# Designing a minibinder against ribonuclease VapC

The target was ribonuclease VapC from Actinomycetes.

Target sequence: MIVVDTGPLVALADADDAHHTACARWYDSVHPRNLVIPAPVIAEACHLIGTRCGAQVEAAFLDALAAGQLGTVTGVMPDDIERMAHLVRQYASLPLGGTDACVVAIAERWQAKQVATVDRRHFSVVRPNHVPAFELLPYDL

Starting binder sequence: MSELEKLLESSDDEIFKEAIEELIEMIESEEITTYDEAEEFIKEFVKEHSDSLSAEEEKNIENLLFYILLVFRRRRLRRQ

Backbone model:
Amino acid sequence: MIVVDTGPLVALADADDAHHTACARWYDSVHPRNLVIPAPVIAEACHLIGTRCGAQVEAAFLDALAAGQLGTVTGVMPDDIERMAHLVRQYASLPLGGTDACVVAIAERWQAKQVATVDRRHFSVVRPNHVPAFELLPYDL
Amino acid sequence: MSELEKLLESSDDEIFKEAIEELIEMIESEEITTYDEAEEFIKEFVKEHSDSLSAEEEKNIENLLFYILLVFRRRRLRRQ
């Protein structure tokens, strides 16, 4: 299981994104059944895609999510929110934002060893509860 | 394909519509079968029309790559 952060989703949709080609090739190499998308990531991705690419591309992104083409959407449980608060406090100097903390909490609950992100600095520093460190995808940014 | 067809029907931009029409035709005829082939087509199309395209119009055409990615991924998943 791979938990998907905002960056790769925006990169897929926006051809001008610096990581577009790498994320498109990575997406082609995985099966959507192995991808988990936290609900807060969707809100953040929609904002950036809509702002950068317009409503038509944002709508296409949502259609793909609804069809399961980008992975399984998962909600946030109360225990995840409690964990997110601890992570934000623990990594305040980074800082670790609430959406990134959600990715970590979801990865812990799903026992996911892998995170898809274009922000390797934040996720390379974070030490989750279930593994010593995340394996970050795509490998070659 | 229906996402590209919907986009074609909702657009008033003639060069953008031409790009979509050519993409649909080339995908249906299997002249384009991979994302990399679609990317090459898009690059050539933009280059051929460069005198007629604004930066915004180029971005809109380049963002068709997202629709193409979804089309080819859906086809591969259905064949499994």
């Amino acid at each position: 299981m791979i938990v998907v952060d905002t960056g790769p989703l925006v990169a897929l949709a926006d051809a001008d994104d610096a990581h577009h080609t790498a994320c498109a090739r990575w997406y082609d190499s995985v099966h959507p059944r192995n991808l988990v998308i936290p609900a807060p990531v969707i809100a953040e991705a929609c904002h950036l895609i809509g702002t950068r690419c317009g409503a038509q591309v944002e709508a296409a992104f949502l259609d793909a999510l609804a069809a399961g083409q980008l992975g399984t959407v998962t909600g946030v449980m109360p225990d995840d929110i409690e964990r997110m608060a601890h992570l934000v406090r623990q990594y305040a100097s980074l800082p670790l934002g609430g959406t990134d903390a959600c990715v970590v909490a979801i990865a812990e609950r799903w026992q996911a060893k892998q995170v898809a992100t274009v922000d390797r600095r934040h996720f390379s520093v974070v030490r989750p509860n279930h593994v010593p460190a995340f394996e970050l995808l795509p490998y070659d940014l | 394909m229906s996402e590209l067809e919907k986009l074609l029907e909702s657009s008033d931009d003639e060069i953008f519509k031409e790009a979509i029409e050519e993409l649909i035709e080339m995908i249906e005829s299997e002249e384009i079968t991979t994302y990399d082939e679609a990317e090459e087509f898009i690059k050539e199309f933009v280059k051929e029309h460069s005198d007629s395209l604004s930066a915004e119009e180029e971005k809109n055409i380049e963002n068709l790559l997202f629709y193409i990615l979804l089309v080819f991924r859906r086809r591969r998943l259905r064949r499994q």

All structures and binding outcomes described here came from computational prediction, and none was measured.

## The middle of binder helix 4

The first design made the substitution F66I in the binder's fourth helix, where Phe66 had packed against the target's Leu12, Ala13, Ala60 and Phe61. It was predicted to bind far worse than the starting sequence, and no reliable binding pose emerged. Isoleucine is hydrophobic too, but shorter and branched near the backbone, so it probably could not fill this patch as a flat aromatic ring did.

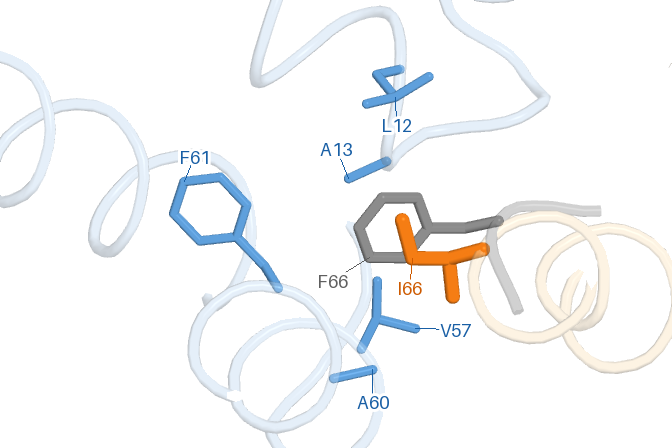
F66I near target Leu12, Ala13, Ala60 and Phe61, with the old side chain gray, the new one orange and target residues blue. These views use one predicted model apiece and draw its polar contacts as dashes; the text goes by what most predictions agree on, which may be fewer bonds.

N63L replaced a binder asparagine that hydrogen-bonded to the backbone of target Ala15. This design underperformed in silico. Leu63 packed against target Gln56 and Val57, while binder Lys59 lost its salt bridge to target Asp14. Leucine cannot hydrogen-bond through its side chain, and the new packing apparently did not compensate.

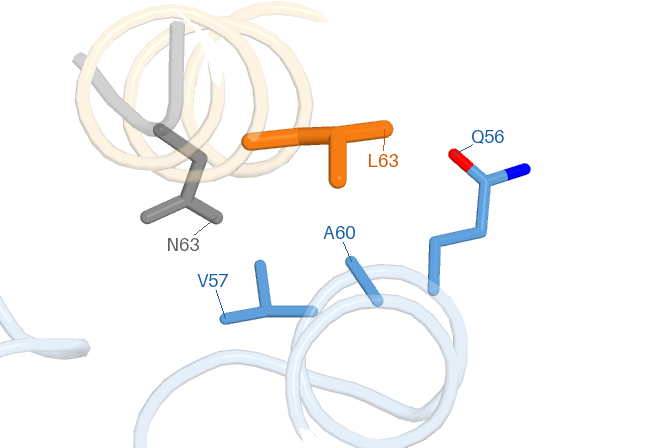
N63L near target Gln56, Val57 and Ala60, with the old binder laid onto the new pose.

The next design combined E39K, F66I and L77V. Binder Glu39 had only grazed target Thr21, Phe66 had occupied the hydrophobic patch, and Leu77 had rested on target His31 and Pro32. The combination was computed to be strongly unfavorable and could not be placed with confidence. F66I had done similar damage alone, so little could be learned about the other substitutions.

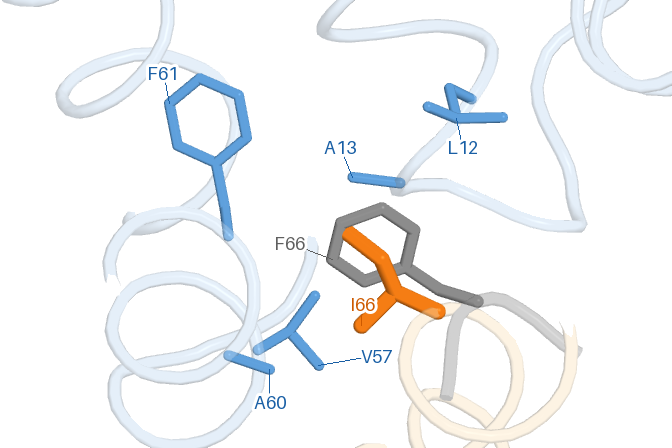
F66I beside target Leu12, Ala13, Val57, Ala60 and Phe61.

D36K and N63W were made together. Asp36, in binder helix 3, had formed a salt bridge with target Arg25, and Asn63 had bonded to the target's Ala15 backbone. The design was expected to be a weaker binder, and its pose was uncertain. Lysine might have repelled Arg25, or tryptophan might have crowded the interface, but the effects could not be separated.

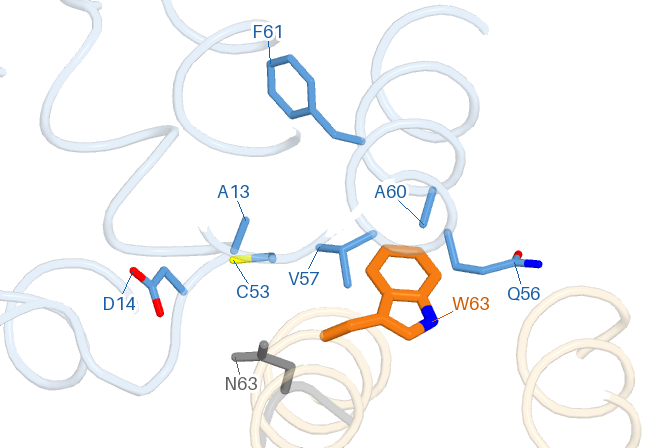
N63W near target Ala13, Asp14, Cys53 and Val57, with the variant laid onto the earlier design's pose.

## Opposite the target's acidic loop

Binder Lys59, changed by K59M, had formed salt bridges with Asp14 and Asp16 in a target loop. Binding was predicted to be worse, with no dependable pose. Methionine keeps a long, flexible chain but has no charge, which suggested that the positive charge mattered here.

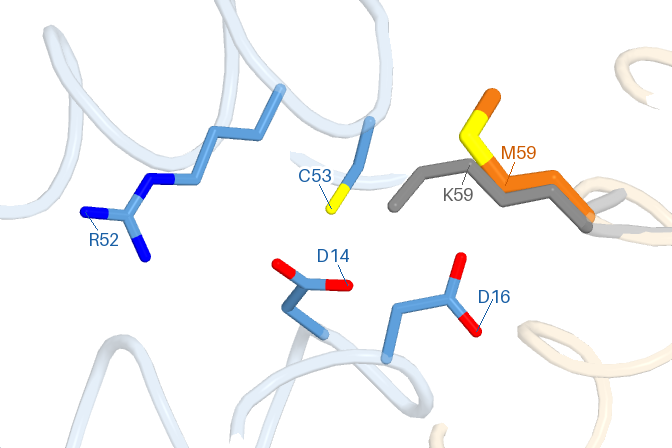
K59M near target Asp14, Asp16, Arg52 and Cys53.

About a helical turn along, E62K altered a binder glutamate that lay close to the like charge of target Asp16. This design outperformed the starting sequence in silico. Lys62 formed a salt bridge with Asp16, so one substitution probably turned a repulsion into an attraction. It became the parent sequence, the basis for further substitutions and comparisons.

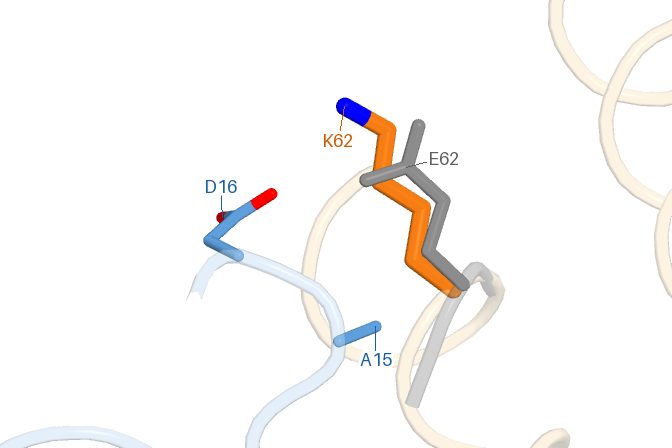
E62K beside target Ala15 and Asp16.

## The margins of the interface

E37Q removed a charge from binder helix 3, at a position with no stable target contact. The design was predicted to bind about as well as the parent sequence and was not kept. Gln37 also stayed clear of the target, and small contact shifts along helix 4 had no evident net effect.

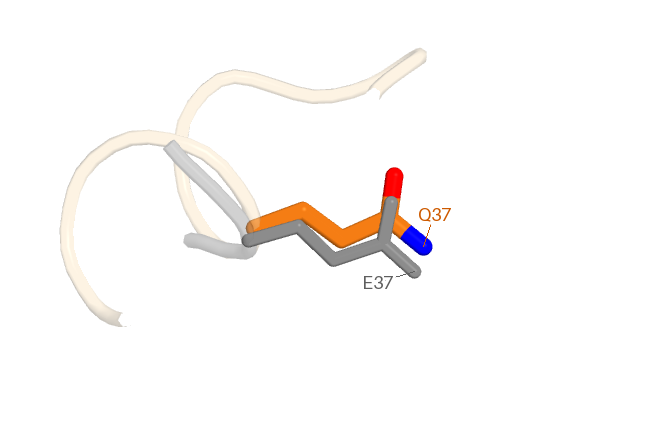
E37Q, with no target residue close enough to be drawn.

In binder helix 1, L7N replaced a leucine that packed against target Gln56. The substitution was computed to be unfavorable. Asn7 hardly reached Gln56, and a new hydrogen bond between binder Glu39 and target Thr21 did not offset the change. The smaller, polar side chain probably gave up useful packing.

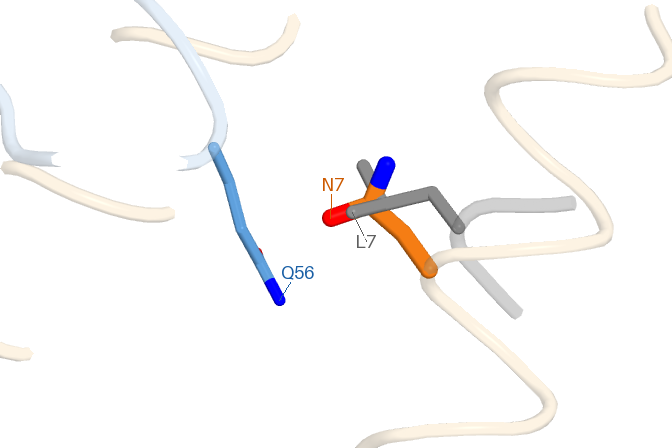
L7N beside target Gln56.

## The far end of helix 4 and neighboring helix 3

L69F enlarged a binder residue that lay against target Leu12, Ala24 and Tyr27. The design was expected to be a stronger binder than the parent sequence. Phe69 kept those contacts and reached target Asp28, while binder Arg73 gained hydrogen bonds to the backbone of target Tyr27 and Gln69. The broader ring probably covered this largely hydrophobic surface more fully. L69F joined E62K in the parent sequence.

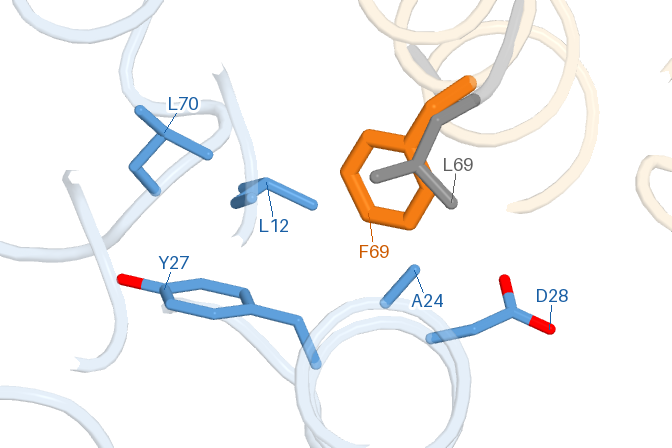
L69F among target Leu12, Ala24, Tyr27 and Asp28.

D36M, R74A and R76K came next, as one design. Binder Asp36 and Arg76 had formed salt bridges with target Arg25 and Asp28, respectively, and binder Arg74 had hydrogen-bonded to target Gln69. The design was predicted to bind better, and all three substitutions were carried forward.

Met36 and Ala74 only brushed their old partners, whereas Lys76 kept the salt bridge and added a hydrogen bond to the Asp28 backbone. Binder Asn63 switched its backbone partner from target Ala15 to Cys53 and packed against Val57, and binder Lys59 also met Cys53. The helix may have seated better, but no single substitution could be credited.

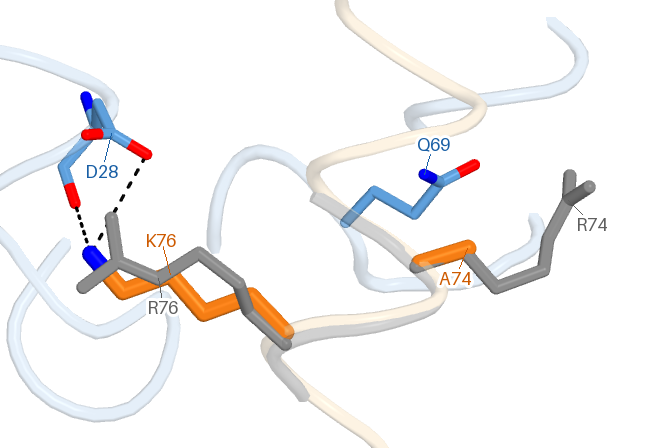
R76K and R74A beside target Asp28 and Gln69.

E37Q was then tried on the updated parent sequence, where Glu37 still made no lasting target contact. The change was computed to be roughly neutral and was not retained. Gln37 made no such contact either, consistent with a position outside the interface.

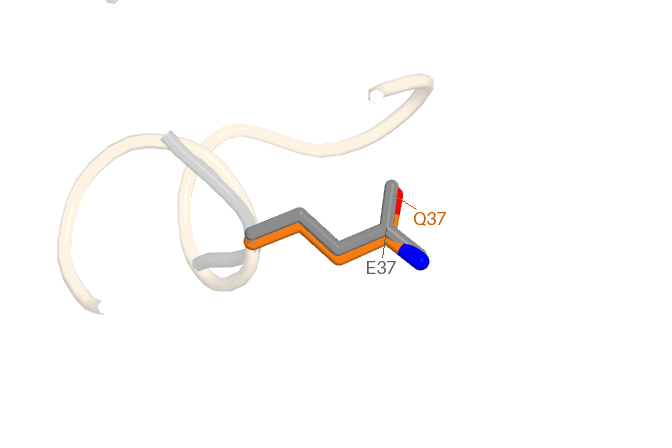
E37Q, with no target residue near enough to be shown.

## Along the binding face of helix 4

Another design combined K59P, N63Q and L70R. Binder Lys59 had paired with target Asp14 and Asp16, Asn63 had contacted target Cys53 and Val57, and binder Leu70 had packed on target Ala64 with a backbone hydrogen bond to Gln69. It underperformed the parent sequence in silico.

Pro59 made no salt bridges, Gln63 shifted to target Gln56, and Arg70 lay against target Ala60 and Ala64. Binder Tyr67 also lost its target contacts. The missing charge at position 59 fitted the K59M result, and proline can distort a helix, but any of these substitutions could have contributed.

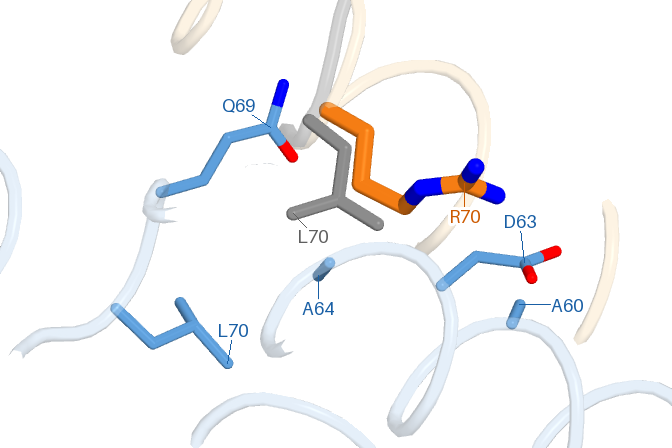
L70R near target Ala60, Asp63, Ala64 and Gln69.

E3K, Y67F and I68A were introduced together. Binder Glu3 had sat near the like charge of target Asp63, Tyr67 had hydrogen-bonded to the target's Gln56 backbone and packed on Ala60, and Ile68 had no steady target contact. The design was expected to be a much weaker binder.

The pose shifted, putting Phe67 on the patch that Phe66 had occupied and breaking the salt bridge between binder Lys62 and target Asp16. Lys3 scarcely touched target Asp63, and Ala68 remained out of contact. The tyrosine hydroxyl may have helped hold the helix in register, although Y67F was not tested alone.

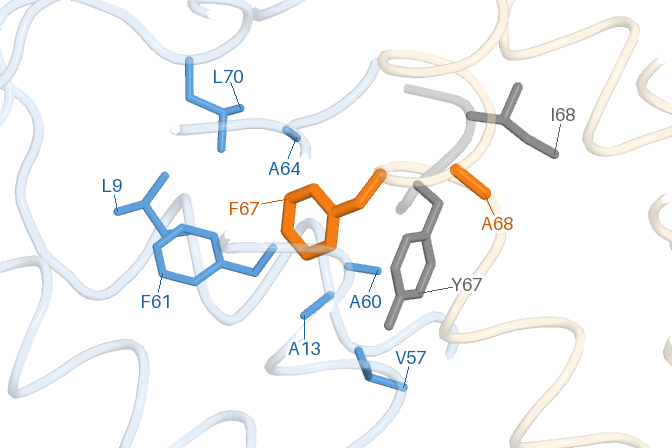
Y67F and I68A near target Ala13, Ala60, Phe61 and Ala64, with the old binder laid onto the new pose.

## Around the target's His20 and Thr21

E39Y replaced a glutamate in binder helix 3 that made only glancing contact with target His20 and Thr21. The design was predicted to bind worse. Tyr39 packed against those residues, but binder Lys59 lost its salt bridges and Phe69 lost contact with target Tyr27. The local gain may have come at the expense of helix 4's fit.

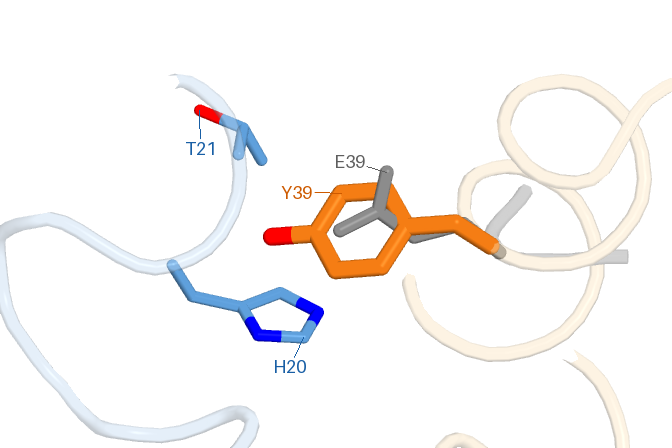
E39Y beside target His20 and Thr21.

The following design paired E39Y, at that same lightly touching position, with E30G, in a binder loop where Glu30 had no persistent target contact. This pair was computed to be favorable and entered the parent sequence.

Tyr39 again packed against target His20 and Thr21, but this time binder Lys59 kept its salt bridges. Only Gly30 distinguished this design from the previous one, and it made no steady target contact, so its effect was presumably indirect. A more flexible loop may have let the binder accommodate the tyrosine. E30G was not tested without E39Y.

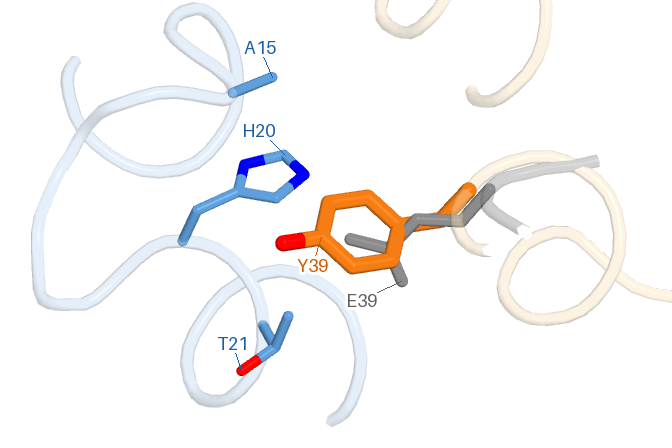
E39Y near target Ala15, His20 and Thr21.

K59M, L65V and L70Q were then combined. Binder Lys59 had bridged to target Asp14 and Asp16, Leu65 had grazed target Ala15, and binder Leu70 had contacted target Ala64 and Gln69. The design underperformed by a wide margin in silico.

Met59 only skimmed target Arg52, Val65 packed on target Ala15 and His20, and Gln70 stayed against Ala64 without the backbone hydrogen bond to Gln69. Losing the lysine probably contributed, as it had alone, while the roles of the other substitutions remained unresolved.

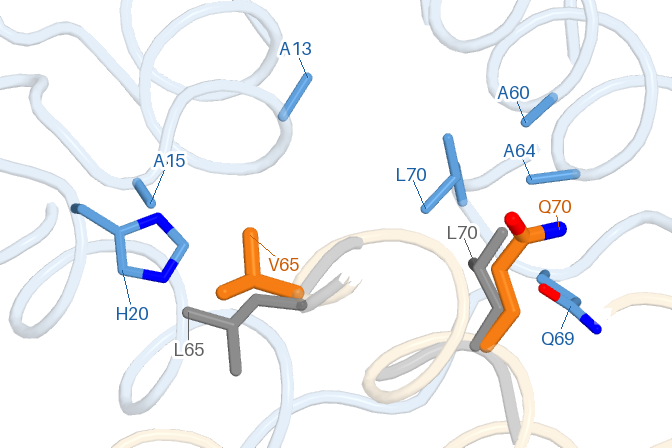
L70Q and L65V near target Ala15, His20, Ala64 and Gln69.

## The interface as a whole

The best design carried E30G, D36M, E39Y, E62K, L69F, R74A and R76K. It had a confidently modeled interface and was predicted to bind far better than the starting sequence.

Final binder sequence: MSELEKLLESSDDEIFKEAIEELIEMIESGEITTYMEAYEFIKEFVKEHSDSLSAEEEKNIKNLLFYIFLVFRARKLRRQ

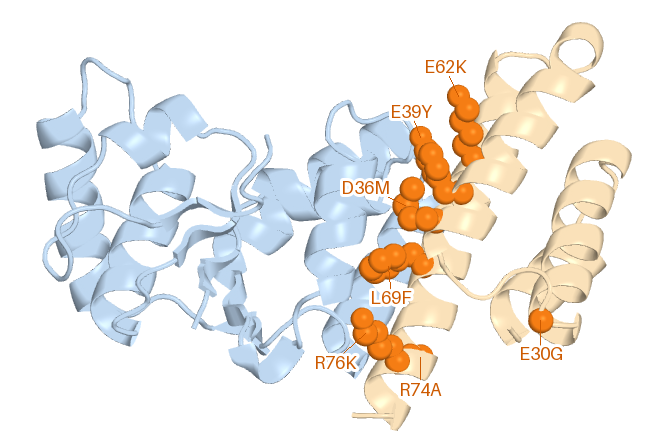
The final complex, with the target pale blue, the binder pale orange and side chains that differ from the start as orange spheres.

The predictions favored aromatic side chains at the center of binder helix 4: Phe66 against target Leu12, Ala13, Val57, Ala60 and Phe61, and Phe69 against target Leu12 and Ala24. They also favored positive charges at binder positions 59 and 62, opposite the target's loop bearing Asp14 and Asp16.

Support for the surrounding positions was less direct. Binder Asn63, Tyr67 and Arg73 offered hydrogen bonds to the target backbone, Lys76 paired with target Asp28, and binder Leu70 and Leu77 supplied hydrophobic packing. In helix 3, Tyr35, Met36 and Tyr39 covered target His20, Thr21, Ala24 and Arg25, with Tyr39 favored only alongside Gly30.

The predictions argued against isoleucine at binder position 66, an uncharged residue at 59, an acidic one at 62, leucine at 63 and asparagine at 7. They favored added packing where it preserved the salt bridges to the target's acidic loop.